User: The target is MazF, an mRNA interferase from Halobacteria, and the binder is an antibody Fv.

Target sequence: MSSVSRGDVVWVTFPDPDDIPDEEFENPHPAVVVQNDTRNQRYDTTIVAPLTTSQDSPEEFADVAVPSTSEGVEEDSIAKLGMLSTVSVPGRIMDQSENSDVWKMGELSASKMNEIEARLEVLLGIA

Starting VH and VL: VH: QVQLQQSGSELVRPGASVKLSCKASGYNIKNLDIHWVKQRPGQGLEWIGTIYPYNDKTYYDEKFKNKATLTVDTSSSTAFMQLSSLTSEDSAVYFCTRPSPYSPSGSNMRYWGQGTLVTVSA VL: QAVVTQESALTTSPGETVTLTCRSSTGAVTEKNYANWVQEKPDHFFTGLIGDTKKRFPGVPARFSGSLIGHKAALTITGAQTEDESVYFCALYYKKLMVFGGGTKLTVL

A model of the two together, with the target as the first chain:
């Protein structure tokens, strides 16, 4: 499996806490890579934000709309920036041993990734 | 662009087995679960079971544990349901359905196949 | 096993607001039941409308909305149209198991 890139929409196996999960996400689940590519190329971990279904414009500052008409997603979705996760790429991103496109659903546009980064600056207390 | 294409109708005798197919296109079948649903004439829907191709796990309604067997062949992008020991109670239309990928639970049924009619006749 | 109950039939008129309900025998319906609403059109043509209680799938008209009302899941059609005459099924999730309601036949006169 190749390194992931910032903006990739990937299938992730999130940790499943025992038999009584929070039920936030079933596995595998789509997520967008938000870690920069210098780190993506150097290390076996990355940072992702999960994508979930969208009904209307997001009401929370930590929720960023991802329209399917302009972004590489199957349906309109929301990136959940309040739920960032660090994941092992070989351990958590879908195994592609038999199909090279199983792990990657698509990618987000540069302008959407810039929007996400601006929101993350605020959420992380940098700005 | 997501489609679930089901196999054609079946006319079978009591005691036989039948294997129904559900070919997925527009996505990688390994990534999402497939639900199977039964509709008898003039009756409502019954959930039969779910297969998770990601890890090959299956879950069945208790009524169908000894009736239905769910499998997936990822190389052909096809899900299968085998029904065994057929009786007249098995005469129904059978559907496969797939959830939205962005649902937290995978429990929704956004995309439906067209259905396969099974008629069990002596 | 849980029993999921829907009205067997409802009648409305074009332009009216109608609400279909979905009750669980095990207690109040919550967000953890991930209520689904599915429409059956003629010739066994099924399409999903709403998943995860209130999330409308892409392409579903905005007049359809899902909610929890009075310990039940609800499908509301605001401004019903003649093409909304269909059978509507709800399904509730119980951990790894799903249970359908009996379906509601909606007539739009």
């Amino acid at each position: 499996m190749s390194s992931v890139s910032r903006g990739d929409v990937v299938w992730v196996t999130f940790p499943d806490p025992d038999d009584i999960p929070d039920e936030e996400f079933e596995n595998p689940h789509p997520a967008v890579v938000v870690q920069n590519d210098t780190r993506n190329q150097r290390y076996d971990t990355t940072i992702v934000a999960p994508l979930t279904t969208s009904q209307d414009s997001p009401e929370e500052f930590a929720d960023v709309a991802v329209p399917s008409t302009s972004e590489g997603v199957e349906e309109d979705s929301i990136a959940k920036l309040g739920m960032l996760s660090t994941v092992s790429v070989p351990g958590r991103i879908m195994d592609q041993s038999e199909n090279s496109d199983v792990w990657k659903m698509g990618e987000l546009s540069a302008s959407k990734m810039n929007e996400i980064e601006a929101r993350l600056e605020v959420l992380l207390g940098i700005a | 662009q997501v489609q679930l294409q089901q196999s054609g109708s079946e006319l079978v005798r009591p005691g036989a087995s039948v294997k129904l197919s559900c070919k997925a296109s527009g996505y990688n079948i390994k990534n999402l679960d497939i639900h199977w649903v039964k509709q008898r004439p003039g009756q409502g829907l019954e959930w039969i079971g779910t297969i998770y191709p990601y890890n090959d796990k299956t879950y069945y309604d208790e009524k169908f544990k000894n009736k239905a067997t769910l499998t997936v062949d990822t190389s052909s992008s096809t899900a299968f349901m085998q029904l065994s020991s057929l009786t007249s109670e098995d005469s129904a239309v059978y559907f496969c359905t797939r959830p939205s990928p962005y649902s937290p639970s995978g429990s929704n049924m956004r995309y439906w196949g067209q259905g396969t009619l099974v008629t069990v006749s002596a | 096993q849980a029993v999921v109950t829907q009205e067997s039939a409802l009648t409305t008129s074009p332009g009216e607001t109608v609400t279909l309900t979905c009750r669980s025998s095990t207690g109040a319906v919550t967000e953890k039941n991930y209520a689904n609403w599915v429409q059956e059109k003629p010739d066994h043509f099924f399409t999903g409308l709403i998943g995860d209680t209130k999330k409308r799938f892409p392409g579903v008209p905005a007049r359809f909305s899902g909610s929890l009302i009075g310990h039940k899941a609800a499908l509301t059609i605001t401004g019903a149209q003649t093409e909304d005459e269909s059978v509507y099924f709800c399904a509730l999730y119980y951990k790894k198991l799903m249970v359908f309601g009996g379906g509601t036949k909606l007539t739009v006169l």

What is the site like?

Expert: It is mostly loops and strands, where acidic side chains lie among aromatic and polar ones. Every structure and effect on binding here is a model's prediction, with nothing measured. The starting antibody has no reliable pose on the target. Residues are numbered sequentially along each chain, without an antibody numbering scheme.

User: What does VL K32H do?

Expert: Predicted binding is reduced. This CDR-L1 substitution trades a flexible, positive lysine for a shorter, mostly neutral ring. Neither version settles into a pose, so no contact explains the drop, and the starting design stays.

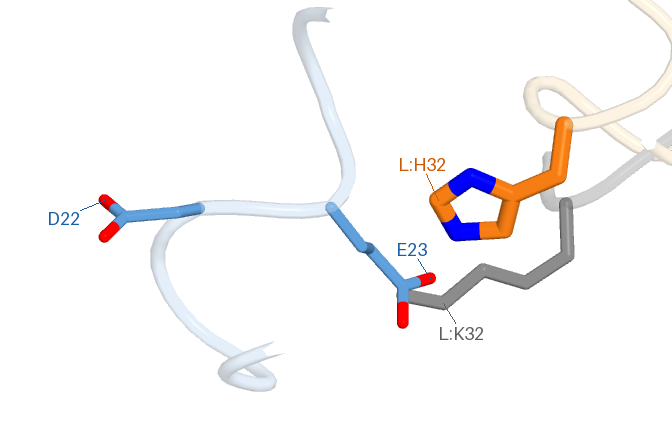
VL K32H with target Asp22 and Glu23, showing the old side chain in gray, the new one in orange and target residues in blue. Only one of the repeated predictions is pictured each time, with dashes for its possible hydrogen bonds; some don't hold up in repeat predictions, and the text doesn't count them.

User: And the same exchange in CDR-L3, VL K95H?

Expert: It also reduces predicted binding. The pose is uncertain with either residue. Losing a positive charge might be unhelpful against an acidic target, but that is only an inference, and VL Lys95 is kept.

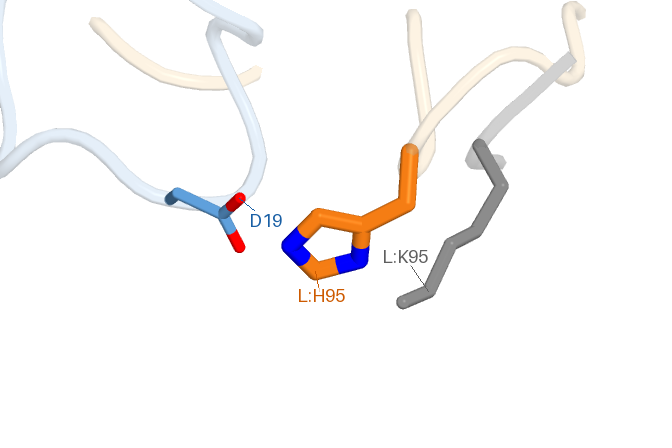
VL K95H with target Asp19.

User: How does VH S105H fare?

Expert: This mutant has reduced predicted binding. Histidine is much bulkier than the serine it replaces in CDR-H3, but without a dependable pose for either, the cause is unclear. The serine stays.

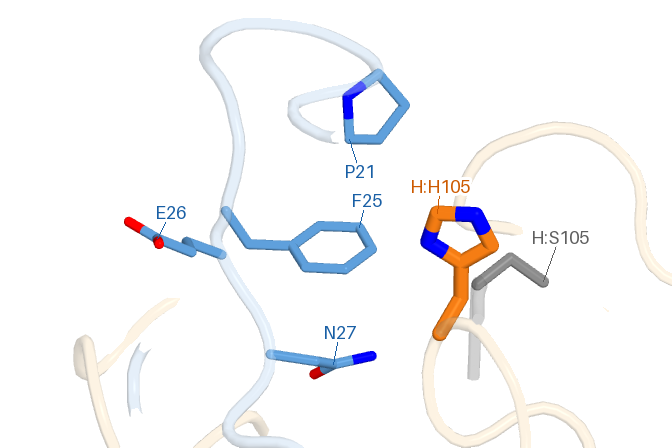
VH S105H with target Pro21, Phe25, Glu26 and Asn27.

User: What about VH L32Y?

Expert: Predicted binding is reduced relative to the start. A branched aliphatic side chain in CDR-H1 becomes a larger aromatic one, and the model places neither antibody with confidence. The leucine is retained.

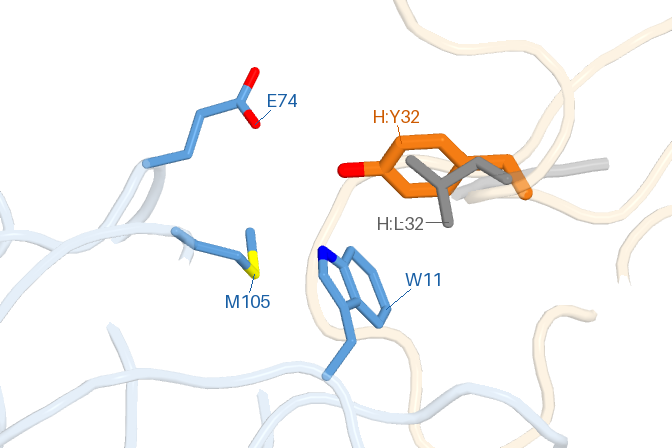
VH L32Y with target Trp11, Glu74 and Met105.

User: What happens with VL K55Y?

Expert: Predicted binding is improved, making this the best design so far. Where the lysine version has no settled pose, the mutant has one, with VL Tyr55 in CDR-L2 grazing target Thr53 and Gln55. A ring may rest against that surface better than a mobile, charged chain, though such light contact hardly explains the gain.

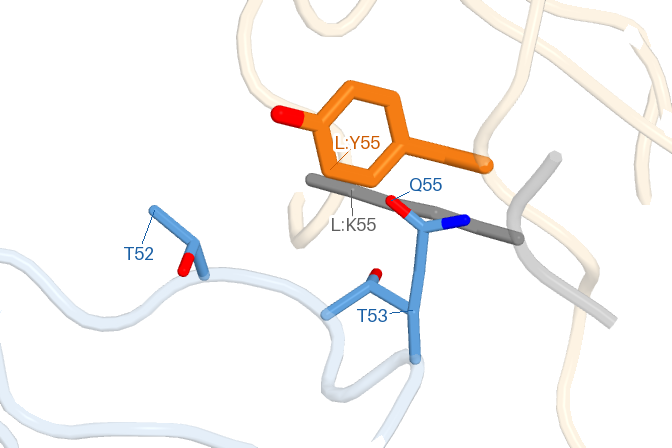
VL K55Y with target Thr52, Thr53 and Gln55.

User: With that tyrosine in place, what does VH P101V do?

Expert: It greatly reduces predicted binding. VH Pro101, in CDR-H3, lies against target Trp11 and Pro30, and its backbone hydrogen-bonds to target His29. With valine there is no reliable pose. Proline restricts the backbone, so this particular arrangement may depend on its rigidity. The substitution is dropped.

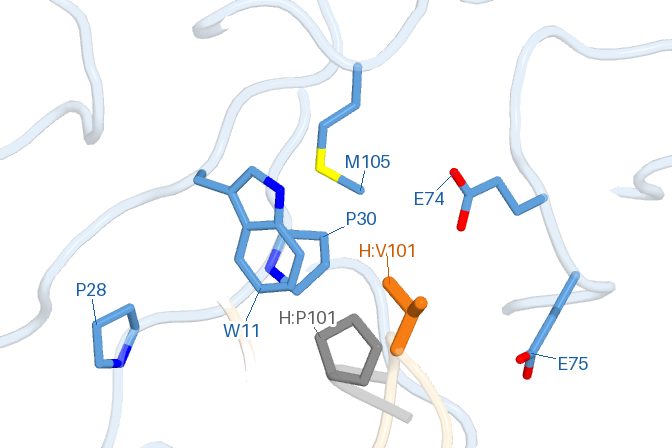
VH P101V with target Trp11, Pro28, Pro30, Glu74, Glu75 and Met105.

User: And VH L32F together with VL Y55F?

Expert: Predicted binding is sharply reduced. Beforehand, VH Leu32 rests on target Trp11 and VL Tyr55 brushes target Thr53 and Gln55; afterward, the pose is uncertain. One substitution adds bulk beside the tryptophan and the other removes a hydroxyl, but this mutant cannot separate their effects. Neither is kept.

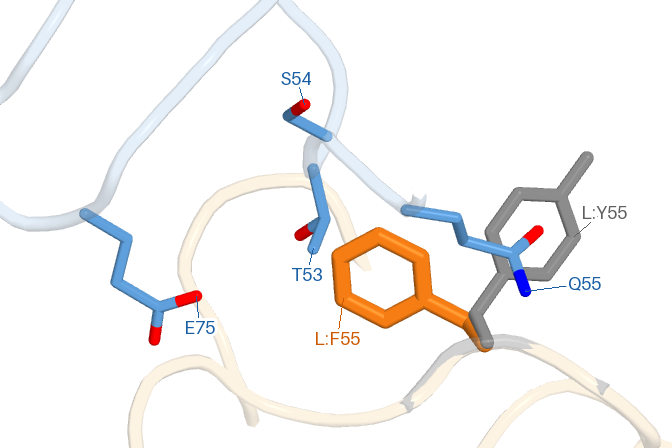
VL Y55F, with the mutant laid onto the earlier design's pose, beside target Thr53, Ser54, Gln55 and Glu75.

User: What comes of pairing VH D33N with VL Y93R?

Expert: The pair improves predicted binding and becomes the best design so far. In CDR-H1, VH Asp33 only skims target Asn27, whereas Asn33 hydrogen-bonds to it through both side chain and backbone. In CDR-L3, VL Tyr93 has no lasting contact, whereas Arg93 forms a salt bridge with target Glu26.

The pose also shifts. VH Tyr52 and the backbone of VH Gly106 gain hydrogen bonds to Glu26, and VH Arg110 gains a salt bridge with target Glu75. Lost are the VH Arg98 salt bridge with target Glu74 and the hydrogen bonds from VH Pro101 to His29 and VH Tyr111 to Glu75. Removing a negative charge and adding a positive one plausibly suits these glutamates, but neither substitution can take the credit alone.

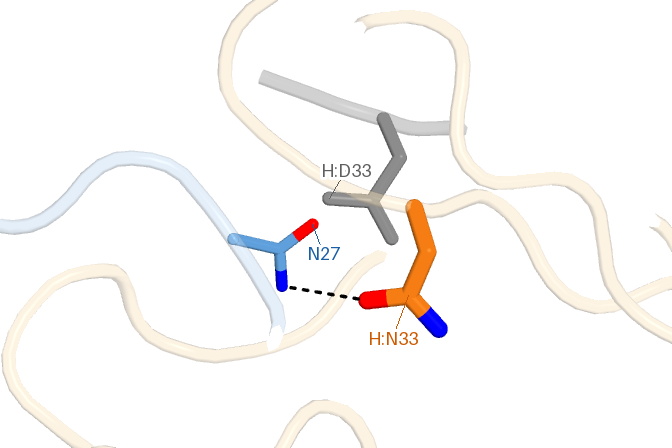
VH D33N with target Asn27.

User: From there, what does VH Y54G do?

Expert: Predicted binding is essentially unchanged. VH Tyr54, in CDR-H2, covers target Thr13, Pro28 and Met94, while glycine makes no consistent contact. VH Lys30 also leaves Met94, but VH Asn31 comes to lie on Pro28, which may partly compensate. The ring seems dispensable, yet with no gain the best design so far keeps it.

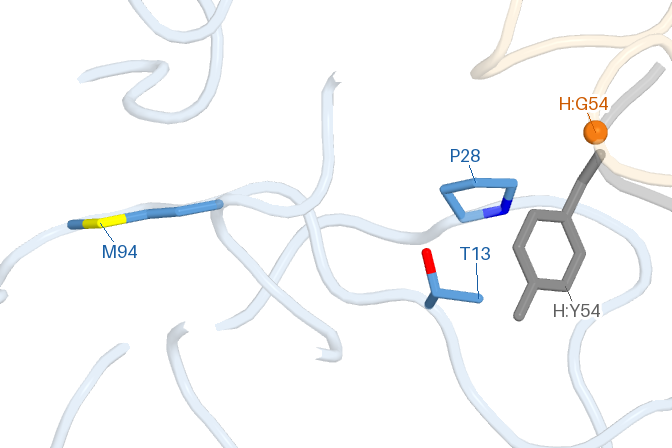
VH Y54G with target Thr13, Pro28 and Met94.

User: How about VH N33Y with VH Y52E?

Expert: There is a large reduction in predicted binding. VH Tyr33 gives up the asparagine's hydrogen bonds to target Asn27, instead lying along target Phe25, Glu26 and Asn27 and bonding to the Glu26 backbone. In CDR-H2, VH Tyr52 hydrogen-bonds to Glu26 and packs against it and Asn27, but Glu52 scarcely reaches Glu26.

The pose moves, restoring the earlier VH Arg98 and Pro101 bonds while VH Lys30, Leu32 and Tyr54 lose packing. Putting a carboxylate beside Glu26 is a plausible cause, though the added bulk at VH 33 could matter too. Both substitutions are discarded.

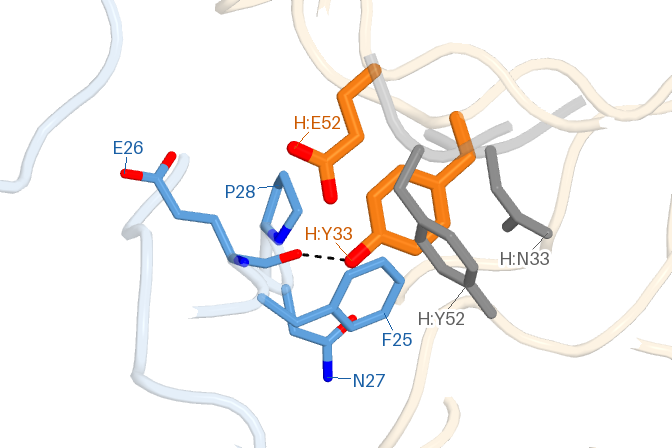
VH N33Y and VH Y52E with target Phe25, Glu26, Asn27 and Pro28.

User: What does VL Y55F do by itself?

Expert: It leaves predicted binding about the same. In the current pose, VL Tyr55 sits against target Thr53, Gln55 and Glu75 and hydrogen-bonds to Glu75. Phenylalanine loses that bond and the Gln55 contact but keeps the other packing. Meanwhile, VH Tyr102 gains a backbone hydrogen bond to Glu75 and loses its packing on Thr53.

The hydroxyl therefore looks optional here. That casts suspicion on VH L32F in the earlier pair, although the background differs. The tyrosine stays.

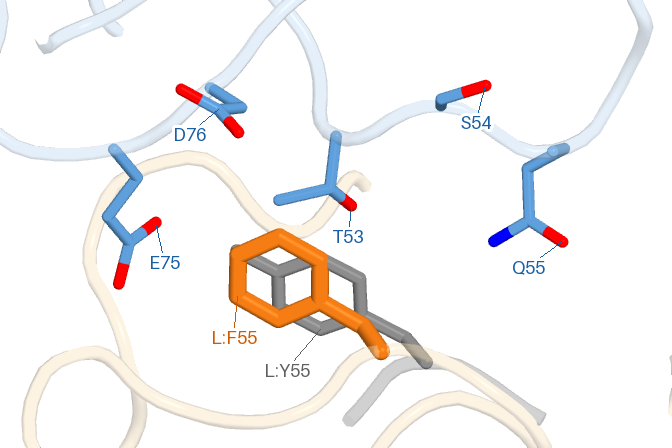
VL Y55F with target Thr53, Ser54, Gln55, Glu75 and Asp76.

User: What if two CDR-H3 prolines change, with VH P99S and VH P101V?

Expert: Predicted binding is reduced. VH Pro99 lightly touches target Asn27, and serine has no stable contact. VH Pro101 packs against target Trp11 and Glu75, while valine meets Trp11, Glu74 and Met105. Asn27 also loses its packing with VH Leu32 and both hydrogen bonds with VH Asn33. A looser CDR-H3 may disturb neighboring CDR-H1, and the mutant is set aside.

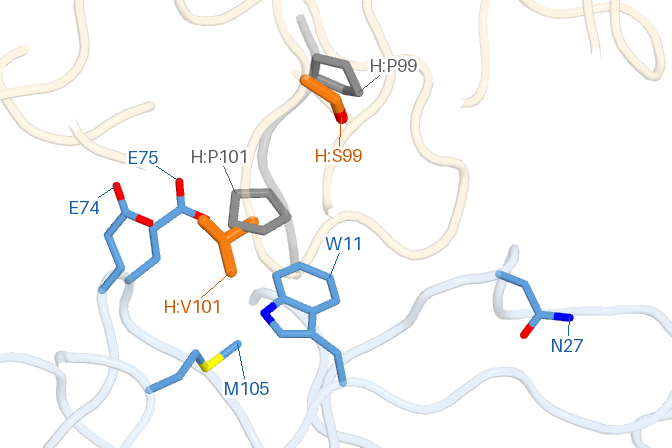
VH P101V and VH P99S with target Trp11, Asn27, Glu74, Glu75 and Met105.

User: And VH P101V alone in this background?

Expert: This time predicted binding holds roughly steady. Valine keeps the contact with target Trp11 and loses the one with Glu75. The double mutant's drop therefore points to VH P99S or to the combination. The same valine is very costly in the earlier pose, so tolerance here seems to depend on the surrounding interface. VH Pro101 remains.

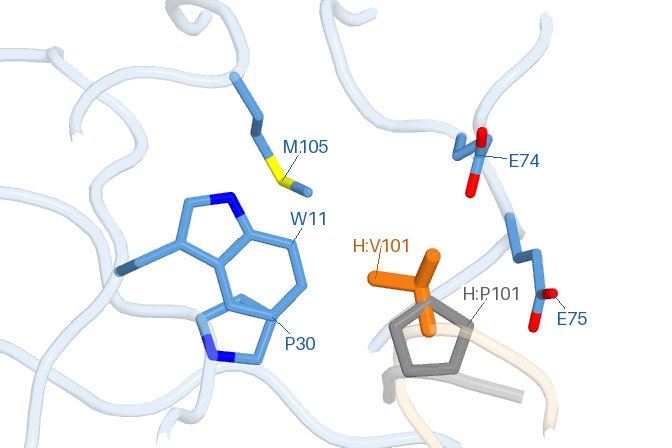
VH P101V with target Trp11, Pro30, Glu74, Glu75 and Met105.

User: What is the effect of VH P104R?

Expert: Predicted binding is greatly improved, and this is now the best design so far. In CDR-H3, VH Pro104 lies against target Glu24 and Phe25 and shares a backbone-to-backbone hydrogen bond with Glu26. Arginine keeps the Phe25 packing and that bond, but loses Glu24 and sits near the like charge of target Lys80.

Elsewhere, VH Asn31 gains a hydrogen bond to target Gln96, and the VH Tyr102 backbone gains one to Glu75. VH Lys30 loses its packing on Met94, while VH Leu32 and the Asn33 backbone lose contact with Asn27. These contacts do not readily explain so large a gain. Positive charge near an acidic loop or a freer backbone may help, but the arginine forms no salt bridge.

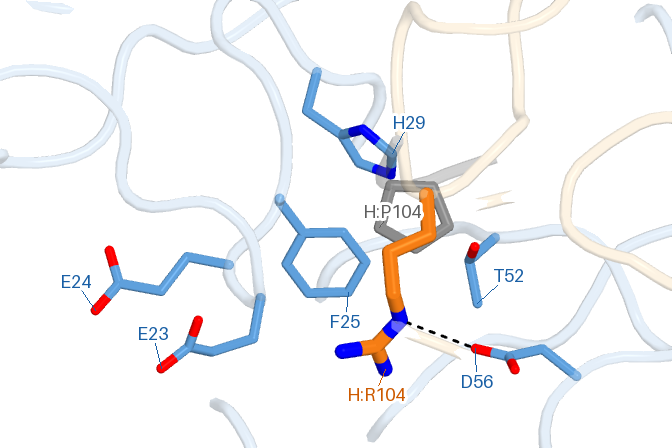
VH P104R with target Glu23, Glu24, Phe25, His29, Thr52 and Asp56.

User: What does VL K54F do?

Expert: Predicted binding shows little change. VL Lys54, in CDR-L2, grazes target Gln55, and phenylalanine grazes Asp56 instead. The position seems too peripheral for either side chain to matter much, so the lysine stays.

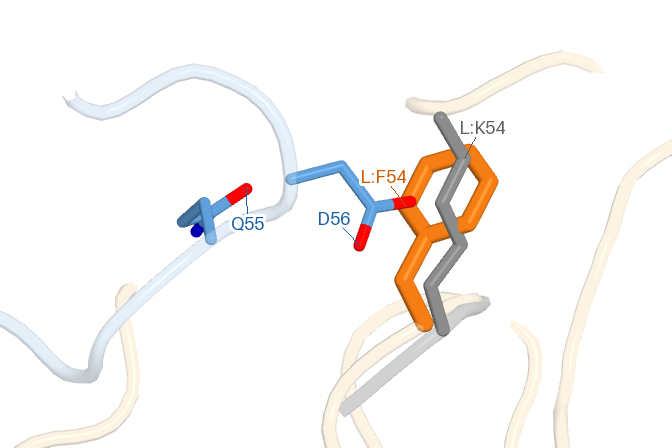
VL K54F with target Gln55 and Asp56.

User: Which design is best overall?

Expert: It is the one carrying VH D33N, VH P104R, VL K55Y and VL Y93R. Its predicted binding is greatly improved over the start, and its modelled interface is confident.

Its sequences are: VH: QVQLQQSGSELVRPGASVKLSCKASGYNIKNLNIHWVKQRPGQGLEWIGTIYPYNDKTYYDEKFKNKATLTVDTSSSTAFMQLSSLTSEDSAVYFCTRPSPYSRSGSNMRYWGQGTLVTVSA VL: QAVVTQESALTTSPGETVTLTCRSSTGAVTEKNYANWVQEKPDHFFTGLIGDTKYRFPGVPARFSGSLIGHKAALTITGAQTEDESVYFCALRYKKLMVFGGGTKLTVL

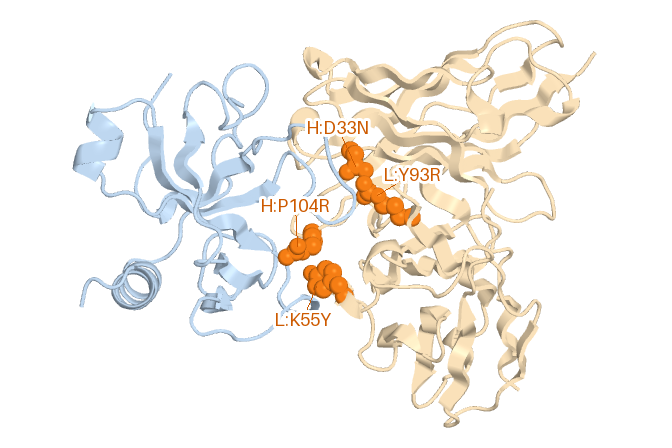
The whole final complex, with the target in pale blue, the binder in pale orange and side chains that differ from the start as orange spheres.

User: So what does this target want from a binder?

Expert: The predictions favor positive charges and hydrogen-bond donors facing its glutamates. Target Glu26 is held by VL Arg93, VH Tyr52 and the backbone of VH Arg104, while target Glu75 pairs with VH Arg110 and Ser100. VH Tyr102, never varied, makes extensive contact, lying against target Pro30, Leu51, Val73, Glu74 and Ser77 and bonding through its backbone to Thr52, Thr53 and Glu75.

Target Trp11 is covered by the modest side chains of VH Asn31, Leu32 and Pro101. The predictions also favor arginine over proline at VH 104 and an aromatic ring at VL 55, beside target Thr53. Neutral asparagine at VH 33 is supported only as part of a pair, while VH 54 and VL 54 appear tolerant.

They disfavor aromatic bulk at VH 32, glutamate at VH 52 combined with tyrosine at VH 33, and replacing VH Pro99 and Pro101 together. Histidine at VL 32, VL 95 or VH 105 also lowers predicted binding, though that evidence comes only from designs without a reliable pose.